Q: The target is the excreted virulence factor EspC from an unclassified Nocardioides, with this sequence: MVTVAAAAQALTADAERWTGVSEALGKAASAVGGLAVASGDFPSRGSVDTLYPSLMEKVTGLLVSGRNEAKEVSDELLDVKRVITSADENAKASIEQFWDYTF

The starting design is an 84-residue minibinder: MSRKKRRREEFFKEFEKVLKDLFAIYREAVEDPVMNGFDLRYLDKAIYELSDYFLKLAKEEGYDSSWLEKELKEFEKEKRRRRR

How does it sit on the target?

A: Every structure here, and the effect of every swap, is computed rather than measured. Two binder helices and their connecting loop lie along a largely helical surface. At one end, binder Phe11, on the first helix, nestles against target Phe42 and Tyr52. At the other, the loop covers target Trp18. On the second helix, binder Tyr42 lies across target Leu62, Ser65, Gly66 and Glu69. Each mutant carries swaps in the best binder so far, called the template.

Q: Can Lys4 to Leu, Ile25 to Val, Tyr42 to Asn and Glu61 to Leu be regarded as beneficial?

A: No, together they are predicted to be highly detrimental. Binder Asn42 hydrogen-bonds to target Glu69 but leaves Ser65 and Gly66 uncovered, and binder Val25 loses target Ala24. Reduced packing may contribute.

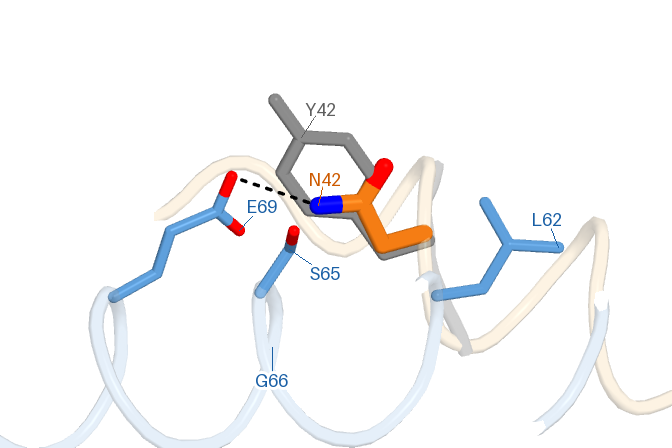
Tyr42 to Asn beside target Leu62, Ser65, Gly66 and Glu69, with the old side chain gray, the new one orange and target residues blue. Each close-up shows one of several predicted models, with close polar atoms joined by dashes; the description keeps to bonds found in a majority of the models.

Q: Should the mutant with Phe11 to Met, Glu31 to Ile and Glu60 to Asp bind worse than the template?

A: Yes, far worse in the prediction. Binder Met11 keeps target Val37 and Phe42 but loses Ala36 and Tyr52. A new salt bridge from binder Asp60 to target Arg45 apparently cannot compensate.

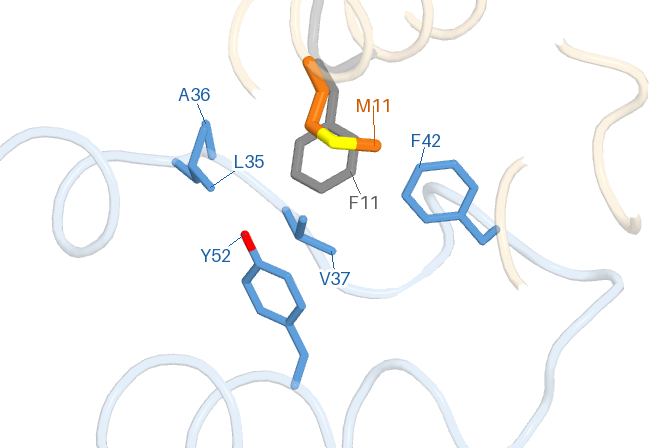
Phe11 to Met beside target Ala36, Val37, Phe42 and Tyr52.

Q: Rank Arg7 to Met, Arg8 to Asp, Leu22 to Phe and Lys56 to Arg against the template: which binds more strongly?

A: The template, by a large predicted margin. Both replaced arginines engage target Asp41, and binder Leu22 touches target Leu63. The mutant cannot be placed reliably, so the cause stays open.

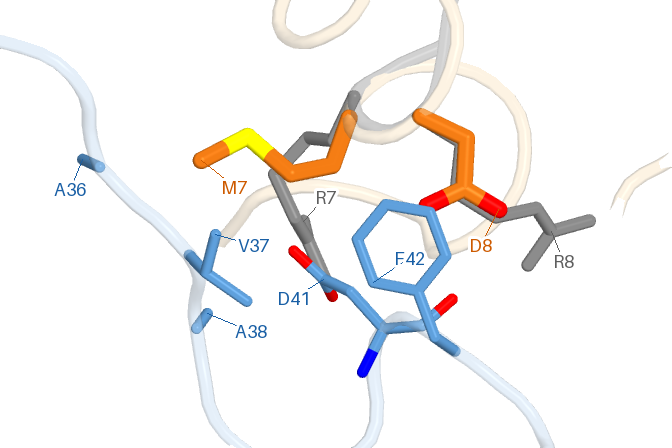
Arg8 to Asp and Arg7 to Met, overlaid on the template's pose, near target Asp41 and Phe42.

Q: Are Glu14 to Asp, Glu31 to Met and Glu49 to Arg beneficial?

A: No, the set is predicted to be detrimental. Binder Glu49 forms a salt bridge with target Lys58, whereas Arg49 puts a positive charge there, probably turning attraction into repulsion.

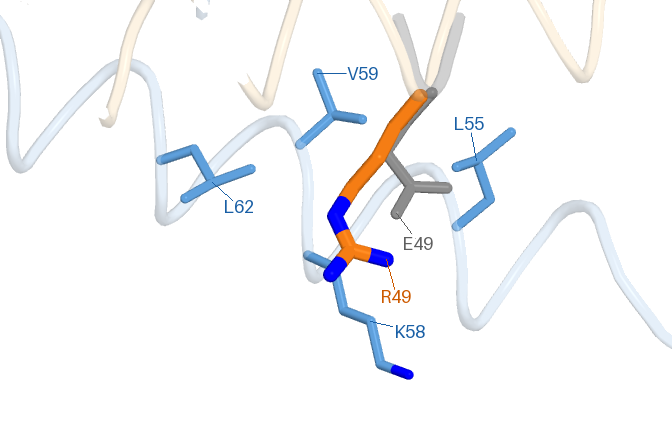
Glu49 to Arg beside target Leu55 and Lys58.

Q: Should Arg8 to Glu, Tyr42 to Leu and Lys45 to Glu weaken binding?

A: No, this mutant is predicted to bind better and becomes the template. Binder Lys45 sits near the equally positive target Lys58, whereas Glu45 forms a salt bridge with it. That plausibly outweighs binder Glu8 losing target Asp41 and binder Leu42 losing target Leu62 and Gly66, though no swap is isolated.

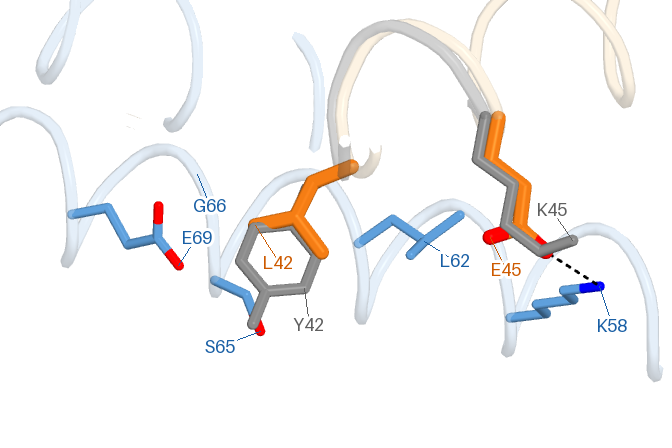
Tyr42 to Leu and Lys45 to Glu beside target Lys58, Leu62, Ser65 and Glu69.

Q: Which binds more strongly, the template or the mutant with Phe11 to Trp, Phe15 to Leu, Val18 to Ile and Leu57 to Ala?

A: Neither; the predictions look equivalent, so the template stays. Binder Trp11 retains target Leu35 and Phe42 and reaches Tyr52, suggesting another aromatic ring fits. Binder Leu15 loses target Met56, while binder Ile18 adds target Val32.

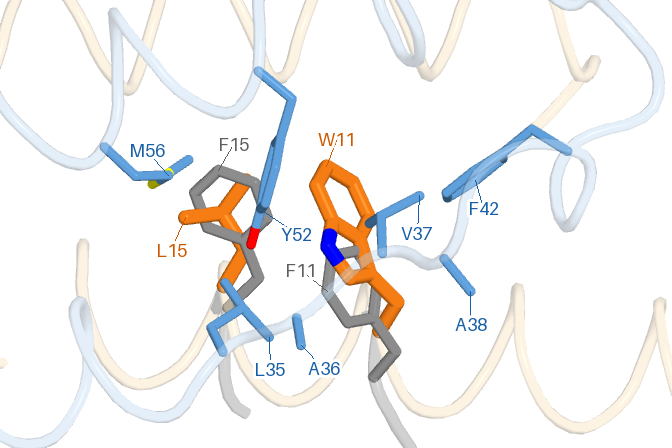
Phe11 to Trp and Phe15 to Leu beside target Leu35, Phe42, Tyr52 and Met56.

Q: Do Glu8 to Tyr, Phe11 to Thr, Glu31 to Ile and Gly37 to Phe help engage the target?

A: No, predicted binding falls sharply. Of its predecessor's partners, binder Thr11 keeps only target Phe42, and is probably too small for this hydrophobic patch. Binder Tyr8 adds target Pro43 without rescuing the mutant.

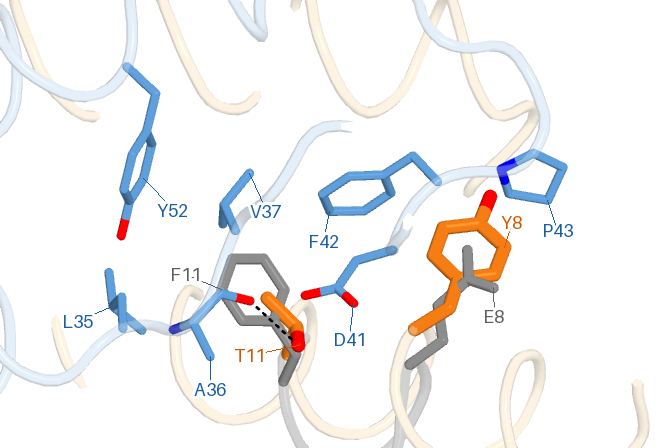
Phe11 to Thr and Glu8 to Tyr beside target Leu35, Phe42 and Pro43.

Q: Should the mutant with Asp32 to Ser, Gly37 to Lys, Phe38 to Lys and Tyr53 to Asp bind worse?

A: Yes, it is expected to bind far worse, and its placement is uncertain. In the template, binder Phe38 touches target Trp18 and Leu25, and binder Tyr53 touches target Tyr52, Leu55 and Met56. Charges probably suit these greasy surfaces poorly.

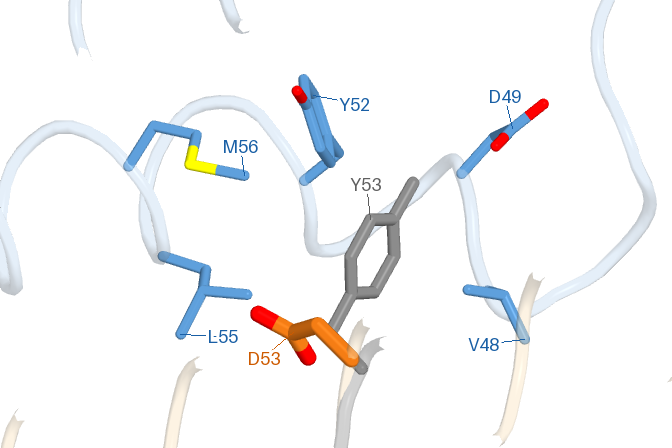
Tyr53 to Asp, overlaid on the template's pose, near target Tyr52, Leu55 and Met56.

Q: How do Lys4 to Ala, Asp32 to Ser, Leu42 to Tyr and Glu49 to Asp rank against the template?

A: The mutant appears stronger in the prediction and becomes the template. In the binder's loop, Ser32 replaces a negative charge near target Asp14 with a hydrogen bond. Binder Tyr42 regains target Leu62 and Gly66, and binder Asp49 keeps the bridge to target Lys58. Relieved repulsion and broader packing may both contribute.

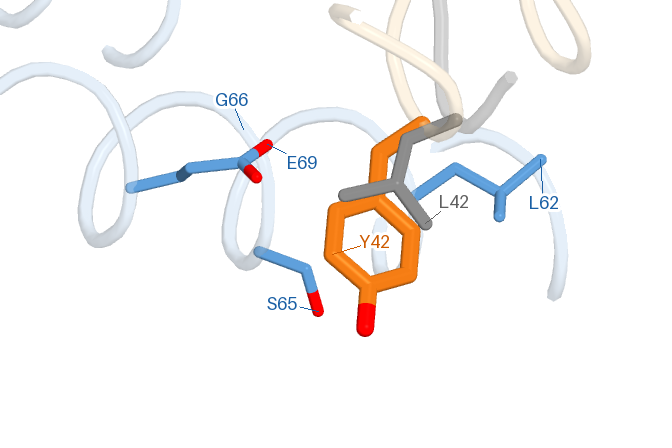
Leu42 to Tyr beside target Leu62, Ser65, Gly66 and Glu69.

Q: Can Phe11 to Asp, Ile25 to Arg, Leu43 to Ile and Glu61 to Arg be considered beneficial?

A: No, they are computed to be very damaging. Binder Asp11 hydrogen-bonds to the backbone of target Ala36 but abandons Val37, Phe42 and Tyr52, and binder Arg25 loses target Leu25. Both sites seem to prefer nonpolar partners.

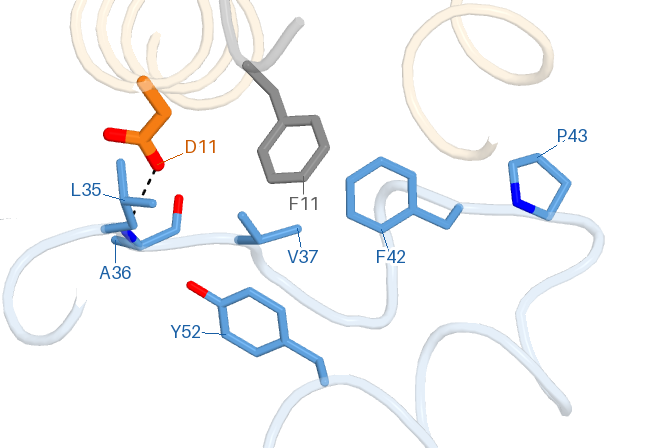
Phe11 to Asp beside target Ala36, Val37, Phe42 and Tyr52.

Q: Should Phe11 to Gln, Ala46 to Tyr and Glu60 to Gln weaken binding?

A: Yes, greatly, according to the prediction. The ring of binder Phe11 is gone, and tyrosine may crowd target Leu62 and Leu63, where binder Ala46 fits. Without a dependable model of the complex, both explanations are tentative.

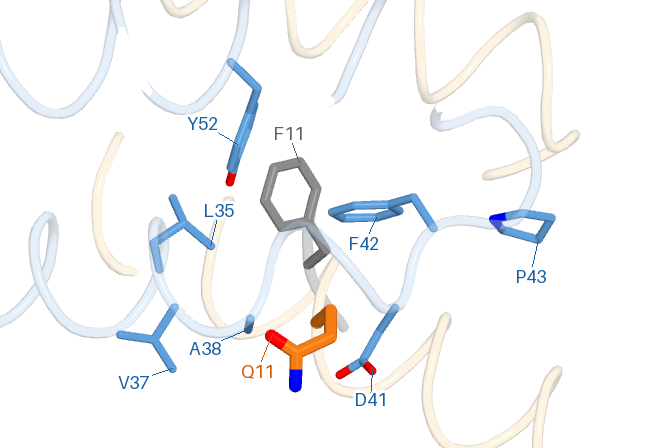
Phe11 to Gln near target Leu35, Val37, Phe42 and Tyr52.

Q: Rank Glu14 to Lys, Phe15 to Leu and Leu57 to Val against the template: which is stronger?

A: Neither; predicted binding is similar, and the template stays. Binder Leu15 only grazes target Leu35, but binder Lys14 now rests against it, and binder Val57 reaches target Val48. These changes may cancel.

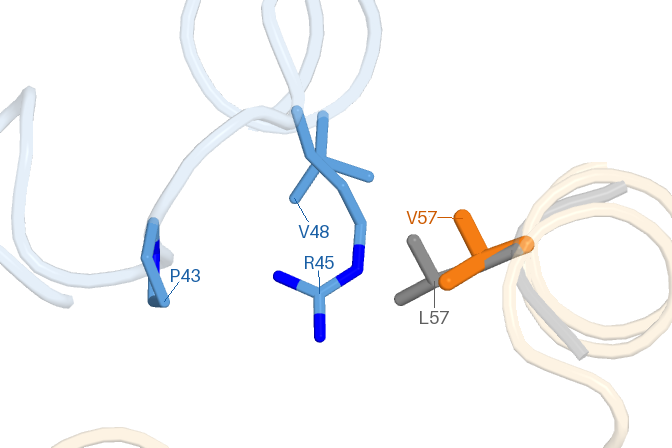
Leu57 to Val beside target Pro43, Arg45 and Val48.

Q: Are Val18 to Tyr, Val34 to Tyr, Tyr42 to Leu and Asp49 to Ser helpful?

A: No, they are predicted to hurt. The new tyrosines add packing, but binder Leu42 again loses target Leu62 and Gly66, and binder Ser49 offers target Lys58 only a hydrogen bond. Binder Ser32 also loses its hydrogen bonds. Any of these losses could matter.

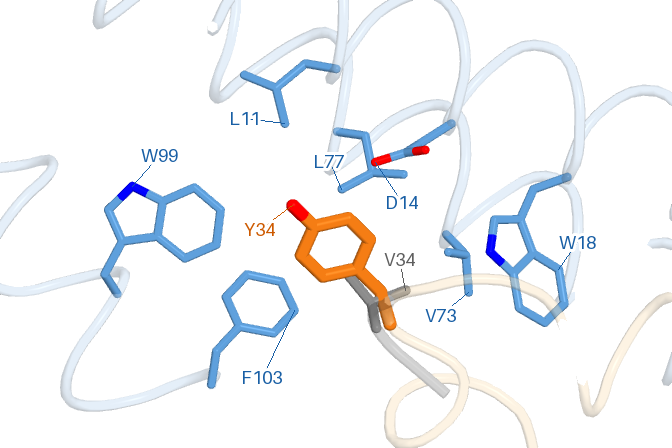
Val34 to Tyr beside target Asp14, Trp18 and Leu77.

Q: Should the mutant with Glu8 to Met, Leu22 to Lys, Glu28 to His and Glu60 to His bind worse?

A: Yes, its modelled binding is far worse. Binder His28 lacks the glutamate's salt bridge to target Arg17, and binder Lys22 brings a charge against hydrophobic target Leu63. Both are plausibly costly.

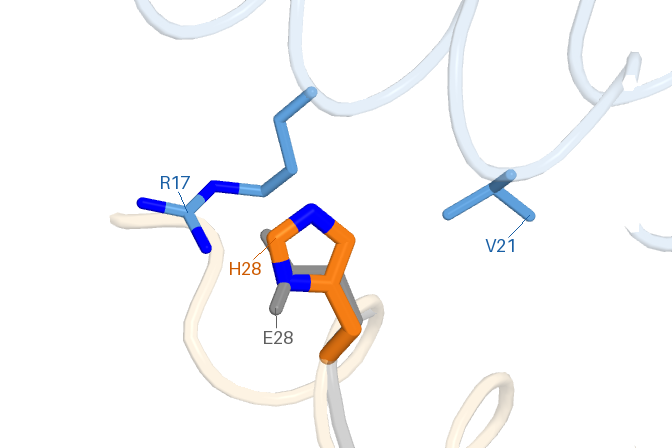
Glu28 to His beside target Arg17 and Val21.

Q: Which is stronger, the template or the mutant with Ala4 to Leu, Glu31 to Tyr and Tyr53 to Met?

A: The template is predicted to bind more strongly. Binder Met53 keeps target Tyr52 and Leu55 and adds Val48, so its contacts don't explain the decline. Binder Ser32 losing its hydrogen bonds to target Asp14 and Trp18 might.

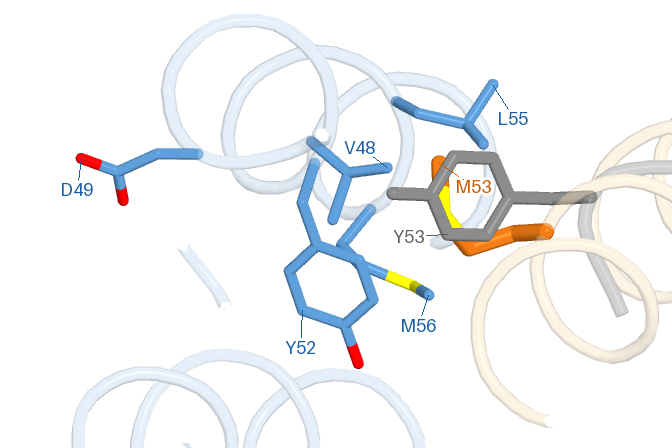
Tyr53 to Met beside target Val48, Tyr52 and Leu55.

Q: Do Glu14 to Asp, Leu43 to Ile, Tyr53 to Phe and Glu61 to His benefit binding?

A: No, they are predicted to be inconsequential, and the template stays. Binder Phe53 holds target Tyr52 and Leu55 and adds Met56, suggesting the tyrosine's hydroxyl is dispensable.

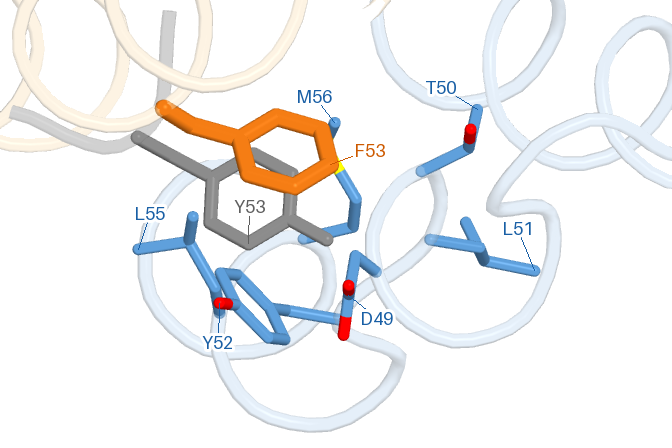
Tyr53 to Phe beside target Tyr52, Leu55 and Met56.

Q: Should Ile25 to Trp, Tyr42 to Thr and Tyr53 to Val weaken binding?

A: Yes, the predicted loss is large. Binder Thr42 reaches only target Gly66, and bulky binder Trp25 leaves target Leu25 for Gly20 and Val21. Binder Val53 keeps its partners, so the other two swaps look more suspect.

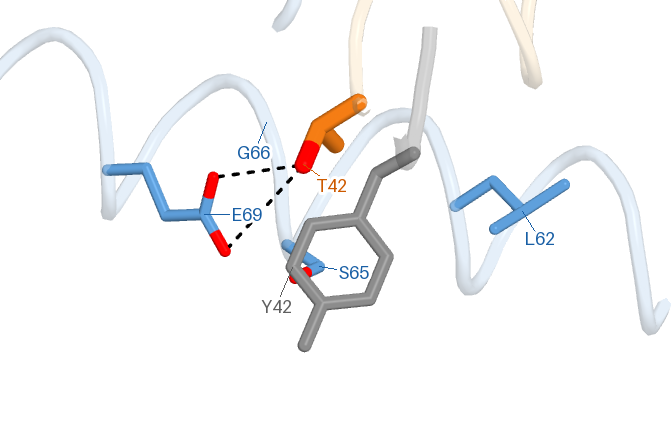
Tyr42 to Thr beside target Leu62, Ser65, Gly66 and Glu69.

Q: How do Leu22 to Phe, Met35 to Asn, Leu40 to Thr and Tyr42 to Arg rank against the template?

A: The template is computed to be much stronger. Binder Arg42 forms a salt bridge with target Glu69 but loses Leu62 and Gly66. Binder Phe22 adds target Ala28 and Val59, and the whole binder shifts, perhaps to accommodate that ring.

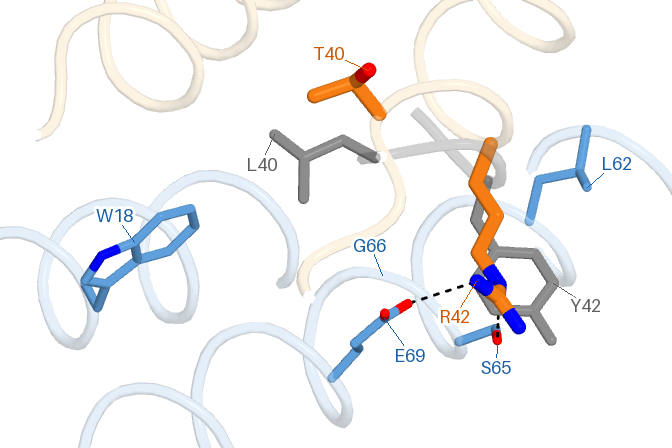
Tyr42 to Arg and Leu40 to Thr beside target Trp18, Leu62 and Glu69.

Q: Which design is best overall?

A: The one carrying Lys4 to Ala, Arg8 to Glu, Asp32 to Ser, Lys45 to Glu and Glu49 to Asp. Its interface is modelled with confidence, and it is predicted to bind far better than the start: MSRAKRREEEFFKEFEKVLKDLFAIYREAVESPVMNGFDLRYLDEAIYDLSDYFLKLAKEEGYDSSWLEKELKEFEKEKRRRRR

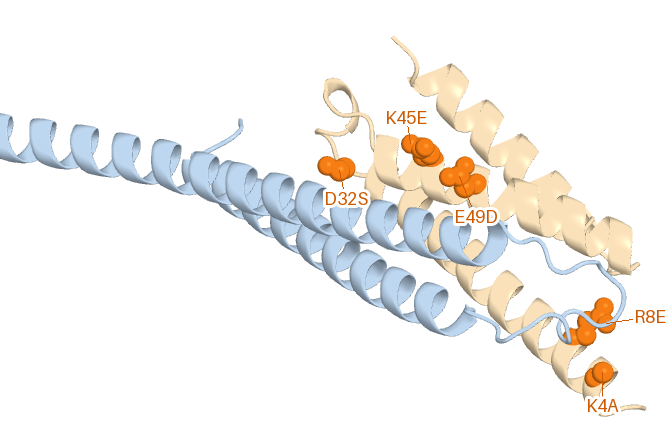
The final complex, with the target pale blue, the binder pale orange and side chains that differ from the start as orange spheres.

Q: What does this target want from a binder?

A: The swaps come in groups, so individual preferences are inferred. The predictions favor aromatic rings at three binder positions: Phe or Trp at 11, against target Leu35, Phe42 and Tyr52; Tyr at 42, across target Leu62 through Glu69, though Leu appears in one improved mutant; and Tyr or Phe at 53, against target Tyr52 and Leu55. Between these, they favor keeping binder Leu22, Ile25 and Ala46, all nonpolar and modest in size.

Among polar contacts, they favor acidic binder residues at 45 and 49 facing target Lys58, binder Glu28 facing target Arg17, and neutral binder Ser32 hydrogen-bonding to target Asp14 and Trp18. They disfavor like charges side by side, charges on hydrophobic patches, extra bulk at binder positions 22, 25 and 46, and small or polar replacements for the three rings.